# Side-chain swaps in a minibinder against SarZ

The target is the HTH-type transcriptional regulator SarZ from Clostridium.

Target sequence: MTETFAFYISVLRKEFTKYCSETLSELNVTYGQLFILIFVGKKEKCSPKTLSTILKLDAGQLNRTILTLTKNGFLIQEKNQQDRRANILSLTDKGKQVFEMSHNLFYQWDEGALAPLSAAERQELLKLVKKIVFSKSNINPT

Starting binder sequence: MDRLRERFFRLFRFIIENGYDDPWGALFINESLNIYEEAVDSGDEEEFKEKFESFRQIAIAIFQ

Structure prediction before any mutation:
Amino acid sequence: MTETFAFYISVLRKEFTKYCSETLSELNVTYGQLFILIFVGKKEKCSPKTLSTILKLDAGQLNRTILTLTKNGFLIQEKNQQDRRANILSLTDKGKQVFEMSHNLFYQWDEGALAPLSAAERQELLKLVKKIVFSKSNINPT
Amino acid sequence: MDRLRERFFRLFRFIIENGYDDPWGALFINESLNIYEEAVDSGDEEEFKEKFESFRQIAIAIFQ
């Protein structure tokens, strides 16, 4: 059997994908829902302008996602006291918990997956992988 | 599929240029790849086009 870099990447990709899927399942959110929570968490509160911009481009799907997240207890919608026709979105405590966990999701996986490596070996591995990935990003995909 | 593939590489480059040091940048890259792979696996570009566009707008708003 011929050893290849592609073989090891395939194994690690499957393990990482499984980790992400199991973690999201435990949190009871889809990827689409998670990224809405990340957006609201990073903005701390959605301004009426920001919300209007998002809804204008993808009003049906995005609005449905926002309503589902509110119903499931991740988001709060409140009237803007300065503009009663506008809503302000913010995270509940449950939504904040998911937002904070997403901040460390990949770092947590790295700690487990790279545990056999010394700090110096981790730094060199990341350096070499970045070199490969960034060379690919300069290639026109056609 | 060519148009969705082009959108994926454009978004990947955007996140690398604007969100590389952001802890959530890798999450956005990973999900954009997942959406693209699902479209390739299903062969139905139109089913995933709206999903990708909504996701792309969120990424731009965060990292711009």

All structures and binding outcomes described here are computed predictions, not assay results.

## 1. Phe12His/Ala26Phe

The Phe12His/Ala26Phe mutant shows reduced predicted binding relative to the starting design, which remains the reference, the best design so far. In binder helix 1, His12 loses the contact that Phe12 makes with target Ser137. In helix 2, Phe26 keeps target Phe106 and also reaches Tyr107. Either the lost contact or the added bulk could be responsible.

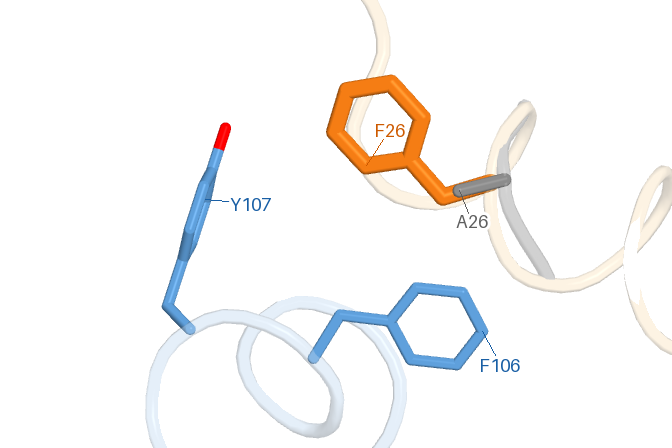
Ala26Phe beside target Phe106 and Tyr107, with the old side chain gray, the new one orange and target residues blue. The close-ups each come from a single predicted structure, whose polar contacts are dashed; the discussion ignores those that don't recur across predictions.

## 2. Phe8Tyr/Leu33Asp

Predicted affinity after Phe8Tyr/Leu33Asp stands above that of the reference, and both swaps are carried forward. Neither Tyr8 in helix 1 nor Asp33 in helix 2 touches the target steadily, so any effect is probably indirect. Elsewhere, binder Tyr20, Pro23 and Gln57 gain packing against target Lys130, Tyr107 and Lys56, respectively, while losses include the salt bridge from binder Glu37 to target Arg13.

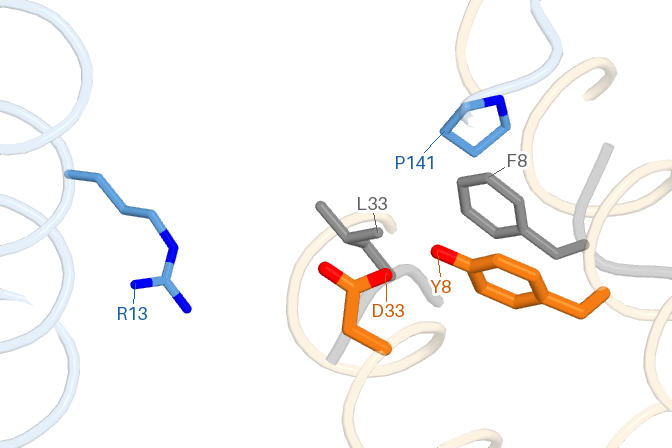
Leu33Asp and Phe8Tyr, with target Arg13 and Pro141.

## 3. Tyr20Leu/Glu50Phe

The Tyr20Leu/Glu50Phe mutant's modelled grip on the target is looser than before. Tyr20, in the loop after binder helix 1, lies against target Lys130 and Phe134, whereas the shorter leucine reaches only Phe134. Phe50 in helix 3 merely grazes target Leu57, probably too little to compensate, and binder Gln57 leaves target Lys56.

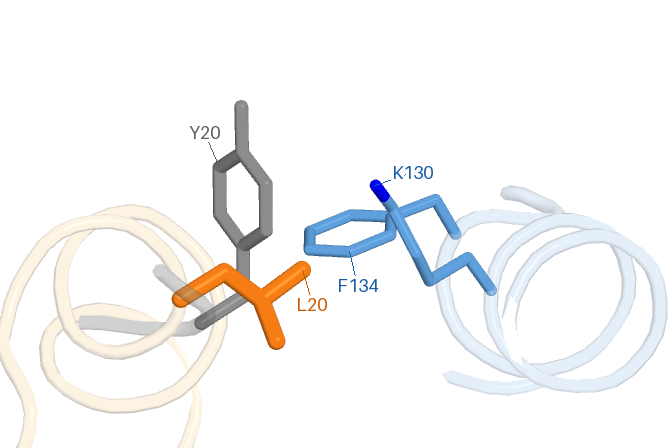
Tyr20Leu, with target Lys130 and Phe134.

## 4. Phe9Val/Tyr20Val/Trp24Met

The Phe9Val/Tyr20Val/Trp24Met mutant shows greatly reduced predicted binding. Trp24 in binder helix 2 sits among target Ile38, Phe99, Ser102 and His103 and hydrogen-bonds to Ser102. Methionine, lacking the broad ring and its NH, loses both Phe99 and the hydrogen bond. Val20 gives up target Lys130, and Val9 only brushes target Pro141. The losses at positions 20 and 24 plausibly add together.

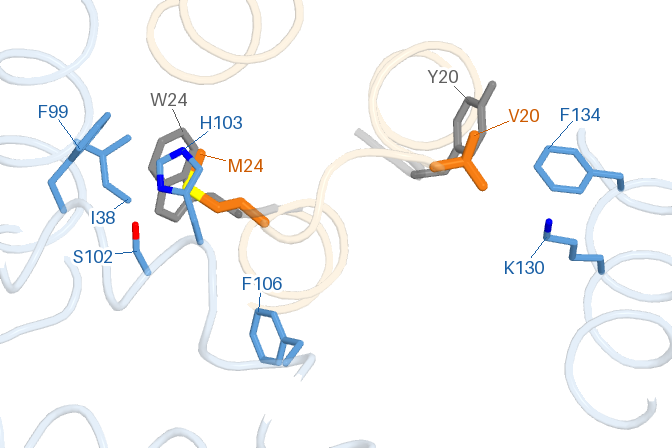
Trp24Met and Tyr20Val, with target residues including Ile38, Phe99, Ser102, Lys130 and Phe134.

## 5. Phe12Met/Tyr20Ile

Computed affinity after Phe12Met/Tyr20Ile falls below that of the reference. In this background, binder position 12 has no steady target contact with either side chain, and Ile20 retains target Lys130 and Phe134. The contacts do not explain the decline, although a branched side chain may fit this surface less well than a flat ring.

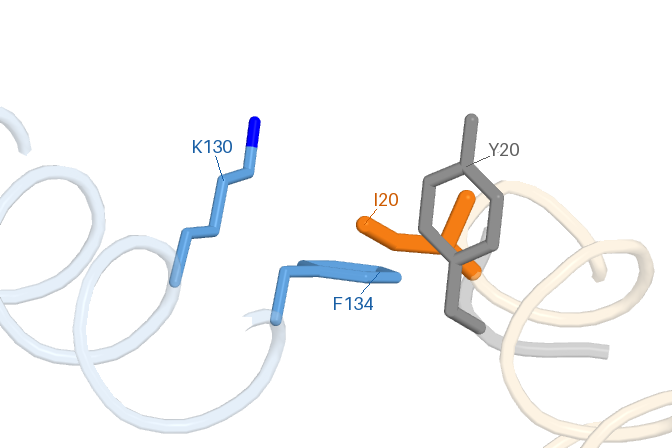
Tyr20Ile, with target Lys130 and Phe134.

## 6. Glu17Asn/Ala26Lys/Glu31Trp

The Glu17Asn/Ala26Lys/Glu31Trp mutant's predicted grip is far looser than before. It cannot be placed reliably on the target, so its contacts are unknown. In the reference, Glu17 meets target Ile139, Ala26 meets target Phe106, and Glu31 lies against target Tyr31 and Phe35. A buried charge at 26 or a bulky ring at 31 might keep helix 2 from settling on this aromatic surface.

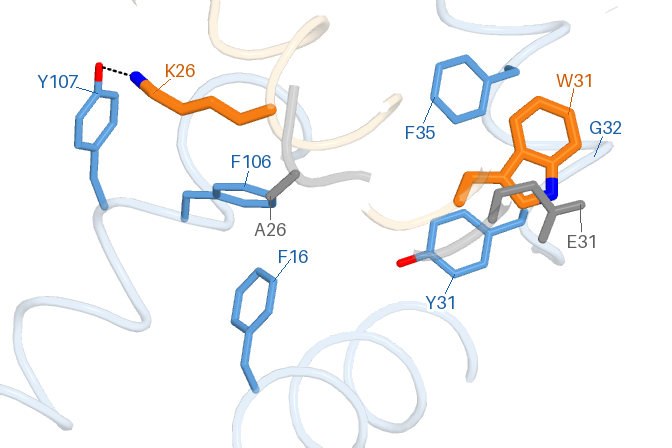
Glu31Trp and Ala26Lys, with target residues including Tyr31, Phe35 and Phe106.

## 7. Phe9Val/Gln57Glu

The Phe9Val/Gln57Glu mutant shows essentially unchanged predicted binding and is not retained. Binder position 9 has no steady contact before or after the swap. In helix 3, Glu57 keeps target Ile54 but loses Lys56, forming no salt bridge despite the complementary charge. That lysine contact appears dispensable.

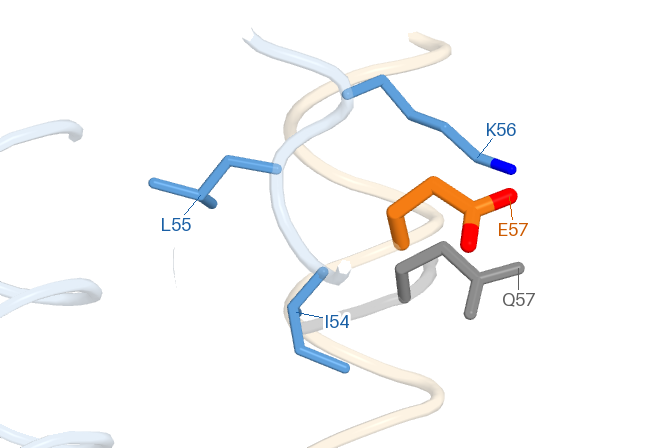
Gln57Glu, with target Ile54, Leu55 and Lys56.

## 8. Leu27Tyr/Phe28Tyr/Glu53Trp

Predicted affinity after Leu27Tyr/Phe28Tyr/Glu53Trp stands below that of the reference. Leu27 in binder helix 2 nestles among target Leu34, Phe35 and Phe106. Tyrosine keeps these, adds Tyr31 and Ile38, and hydrogen-bonds to the Tyr31 backbone. Binder Tyr28 stays on target Phe35, and Trp53 meets target Lys56 as binder Gln57 leaves it. Crowding, or the cost of burying hydroxyl groups in a nonpolar site, may outweigh the added contacts.

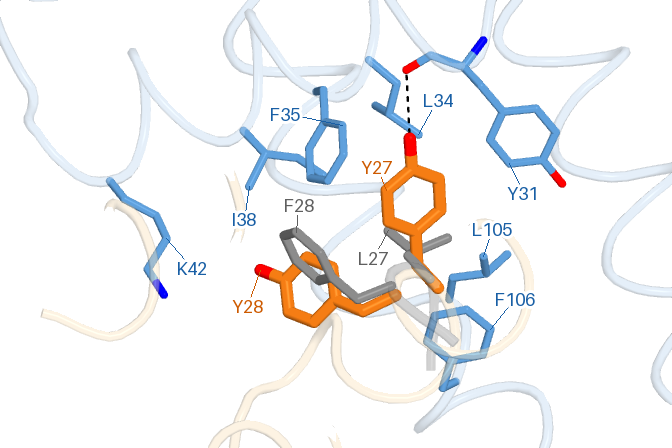
Leu27Tyr and Phe28Tyr, with target residues including Tyr31, Leu34, Phe35, Ile38 and Phe106.

## 9. Ile16Val/Ala61Glu

The Ile16Val/Ala61Glu mutant's modelled grip is about as tight as before, and the reference stays. Val16 in binder helix 1 preserves the contact with target Phe134. Near the end of helix 3, Glu61 keeps target Phe39, reaches Ile54 and forms a salt bridge with Lys43. The new charge pair brings no evident net gain here, perhaps because water competes for both partners.

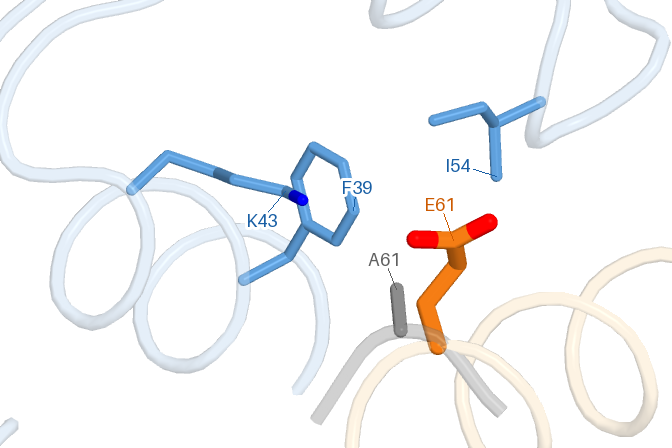
Ala61Glu, with target Phe39, Lys43 and Ile54.

## 10. Asn30Ile/Ile58Leu

The Asn30Ile/Ile58Leu mutant shows improved predicted binding and becomes the reference. Polar Asn30 in binder helix 2 only skims target Phe16 and Cys20, whereas isoleucine rests against both and against Tyr31. In helix 3, Leu58 keeps target Phe35 and Leu55 and adds Phe39 and Ile54. Both swaps appear to match nonpolar surfaces more closely, but their contributions cannot be separated.

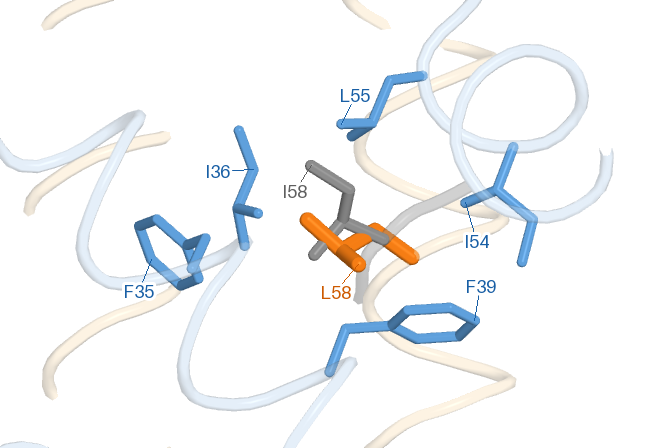
Ile58Leu, with target residues including Phe35, Phe39, Ile54 and Leu55.

## 11. Trp24Leu/Ala61Trp

Computed affinity after Trp24Leu/Ala61Trp is roughly level with that of the reference, and neither swap is kept. Binder Leu24 holds target Ile38, Ser102 and His103 but loses Lys42, Phe99 and the hydrogen bonding to Ser102. Binder Trp61 spreads from target Phe39 onto Lys42, Lys43 and Ile54. A gain at one site may offset a loss at the other, so Trp24 is not necessarily expendable.

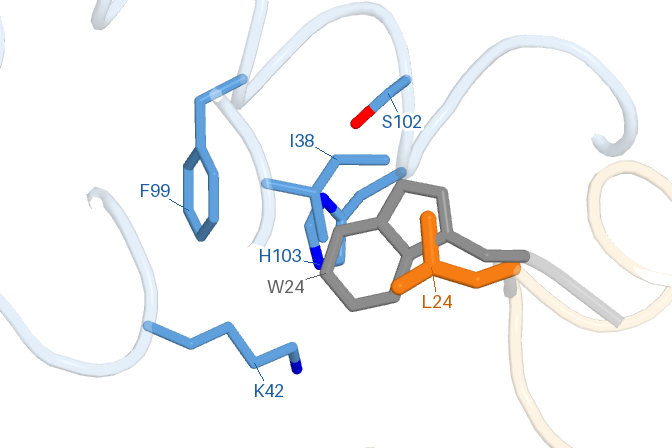
Trp24Leu, with target Ile38, Lys42, Phe99, Ser102 and His103.

## 12. Ile16Val/Glu47Lys/Ala61Glu

The Ile16Val/Glu47Lys/Ala61Glu mutant's predicted grip is tighter than before, and all three swaps enter the reference. Val16 again keeps target Phe134, and Glu61 again adds target Ile54 and the Lys43 salt bridge. Position 47 in helix 3 has no steady target contact with either charge. The difference from mutant 9 could reflect an indirect effect of Lys47, such as balancing the binder's charge, or the presence of Ile30 and Leu58.

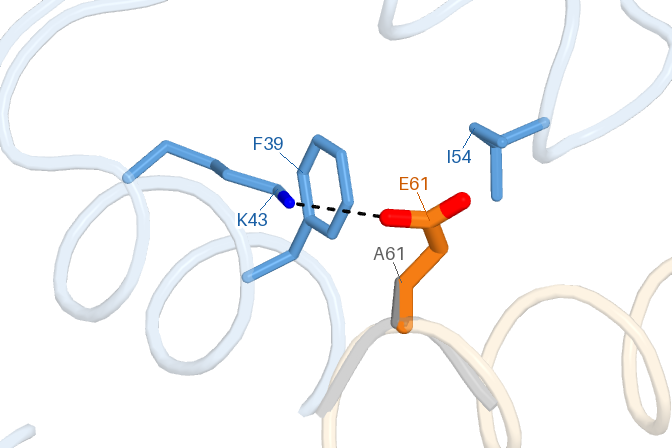
Ala61Glu, with target Phe39, Lys43 and Ile54.

## 13. Ala26Gly/Glu50Arg/Ser54Gly

The Ala26Gly/Glu50Arg/Ser54Gly mutant shows little change in predicted binding and is set aside. Without side chains, Gly26 only grazes target Phe106 and Gly54 only grazes target Ile54, Leu55 and Lys56. Arg50 remains marginal, like the glutamate it replaces. Binder Leu27 trades target Tyr31 and Leu34 for Leu105, suggesting that the interface can absorb some rearrangement.

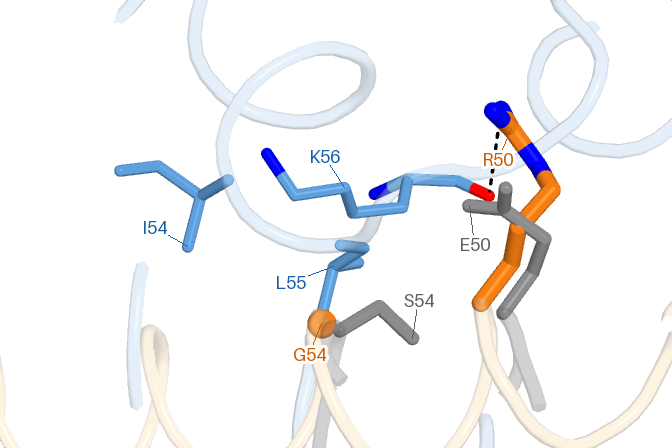
Ser54Gly and Glu50Arg, with target Ile54, Leu55 and Lys56.

## 14. Phe52Ile/Ser54Gly/Ala59Val

Expected affinity after Phe52Ile/Ser54Gly/Ala59Val lies below that of the reference. Gly54 again reduces contact with target Leu55 and Lys56, but that swap is tolerated in mutant 13. Positions 52 and 59, also in helix 3, make no steady target contact before or after. Their swaps may disturb the binder's own packing, which could also explain why the distant binder Tyr20 loses target Lys130.

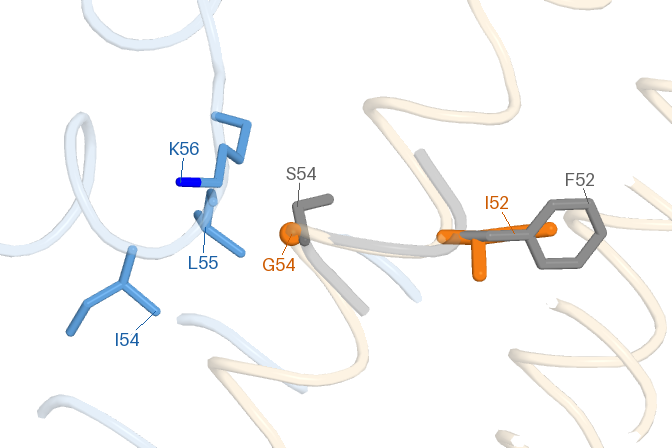
Ser54Gly and Phe52Ile, with target Ile54, Leu55 and Lys56.

## 15. Arg5Leu/Glu61Ala

The Arg5Leu/Glu61Ala mutant's modelled grip is much looser than before. Returning binder position 61 to alanine preserves target Phe39 but removes the Ile54 contact and the Lys43 salt bridge. This suggests that glutamate matters in this background. However, mutant 9 gains no clear advantage with it, and Arg5Leu in helix 1 could act indirectly despite lacking steady target contact.

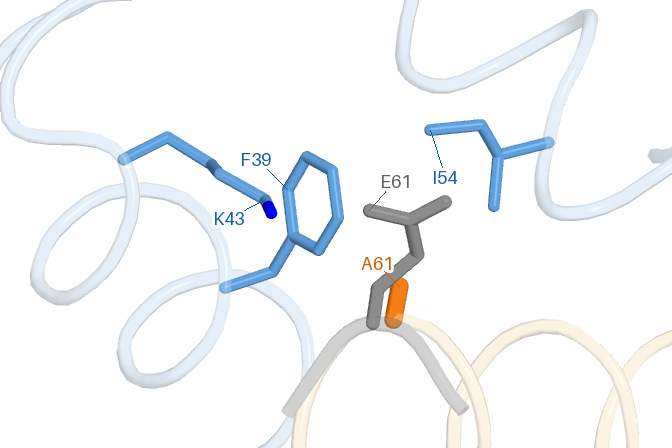
Glu61Ala, with target Phe39, Lys43 and Ile54.

## 16. Phe9Glu/Arg13Glu/Val16Ile

Predicted affinity after Phe9Glu/Arg13Glu/Val16Ile stands about level with that of the reference, which is retained. Glu9 drops the contact that Phe9 now makes with target Pro141, and Glu13 loses a glancing approach to target Ile139 and Asn140. Ile16 meets target Phe134 just as valine does. Contacts between helix 1 and the target's C-terminal end seem to contribute little.

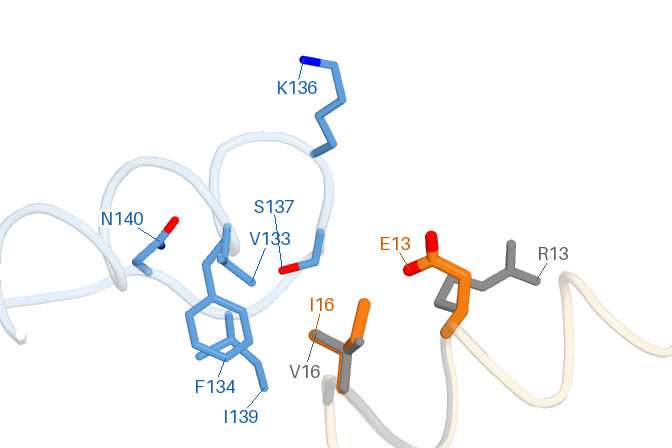
Val16Ile and Arg13Glu, with target residues including Phe134, Ile139 and Asn140.

## 17. Tyr20Leu/Ile62Trp

The Tyr20Leu/Ile62Trp mutant shows sharply reduced predicted binding. Leu20 loses target Lys130, as in mutant 3. In helix 3, Trp62 keeps the isoleucine's partners, target Ile38, Phe39 and Lys42, along with its backbone hydrogen bond to Lys42. Meanwhile binder Ile30 leaves target Cys20 and binder Ser54 leaves target Lys56, so the large ring may displace the binder and compound the loss in the loop.

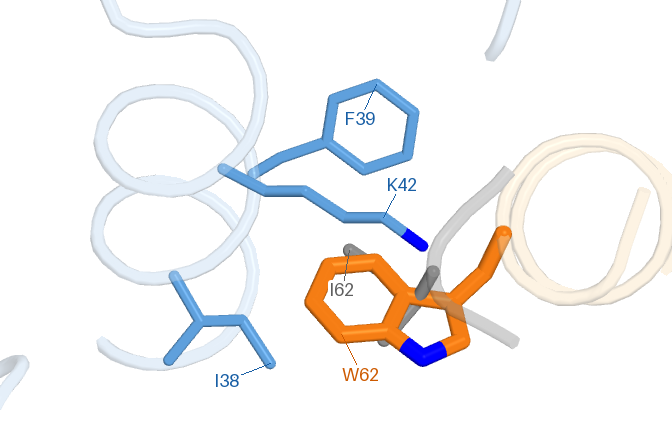
Ile62Trp, with target Ile38, Phe39 and Lys42.

## 18. Pro23Gln/Leu27Trp/Phe55Val

The Pro23Gln/Leu27Trp/Phe55Val mutant's computed grip is far looser than before. Trp27 reaches target Cys20, Thr23, Leu24 and Leu105 and hydrogen-bonds to the Ser102 backbone, but abandons Phe35. Gln23 in the binder loop keeps target His103 and Tyr107, and Val55 in helix 3 keeps target Phe35. As in mutant 8, a ring at 27 may be too large, although a more flexible loop or thinner cover over Phe35 could also contribute.

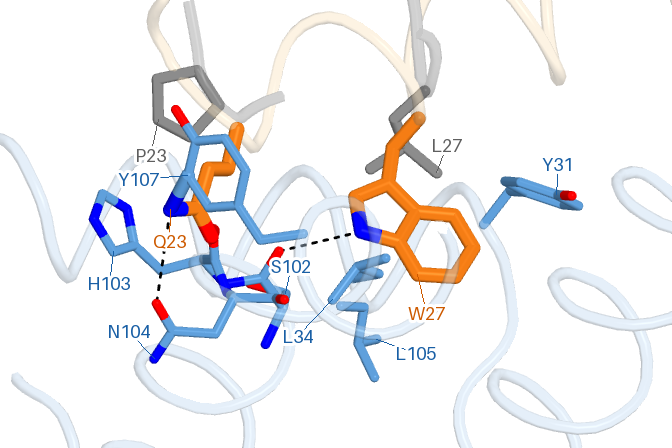
Leu27Trp and Pro23Gln, with target residues including Tyr31, Leu34, Ser102, His103 and Tyr107.

## 19. Arg13His/Ser54Asp

The Arg13His/Ser54Asp mutant shows reduced predicted binding. His13 loses the faint contact with target Ile139 and Asn140, a loss tolerated in mutant 16. Asp54 lies against target Leu55 and Lys56, as serine does, without forming a salt bridge. The contacts give no clear cause, though partly burying an unpaired charge may be costly.

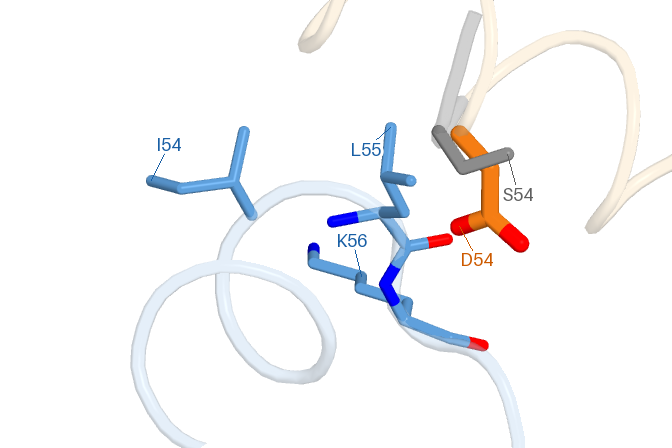
Ser54Asp, with target Ile54, Leu55 and Lys56.

## The final design and what the predictions favor

The best design overall is mutant 12, which carries Phe8Tyr/Ile16Val/Asn30Ile/Leu33Asp/Glu47Lys/Ile58Leu/Ala61Glu. It is predicted to bind far better than the starting design, and its interface is modelled with confidence.

Final binder sequence: MDRLRERYFRLFRFIVENGYDDPWGALFIIESDNIYEEAVDSGDEEKFKEKFESFRQLAIEIFQ

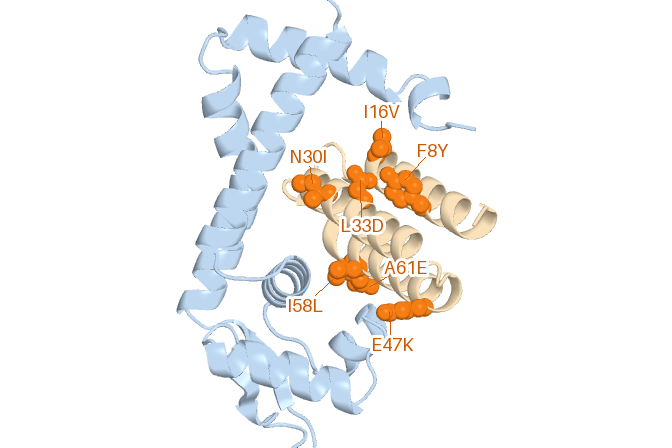
The final complex, with the target pale blue, the binder pale orange and side chains that differ from the start as orange spheres.

The predictions favor a largely nonpolar face on binder helices 2 and 3. Binder Leu27, Phe28, Glu31, Phe55 and Leu58 surround target Phe35. Ile30 covers target Phe16, Cys20 and Tyr31, while Ile62 lies on target Ile38, Phe39 and Lys42. Medium-sized aliphatic side chains appear to suit positions 27, 30, 58 and 62, and a small one suits position 26, opposite target Phe106.

Around this core, the predictions favor Tyr20 against target Lys130 and Phe134, since every mutant replacing it fares worse. Valine and isoleucine both serve at 16. Trp24 combines broad packing with hydrogen bonding to target Ser102, although leucine is tolerated alongside Trp61. In the final background, glutamate is favored at 61, where it pairs with target Lys43.

Swaps to avoid, on the evidence of combined rather than single changes, are large rings at binder positions 26, 27, 31 and 62, lysine at 26, aliphatic residues at 20 and aspartate at 54. Positions without target contact, such as 52 and 59, also call for care. Overall, the predictions favor side chains that fit the available space over those that simply touch more of the target.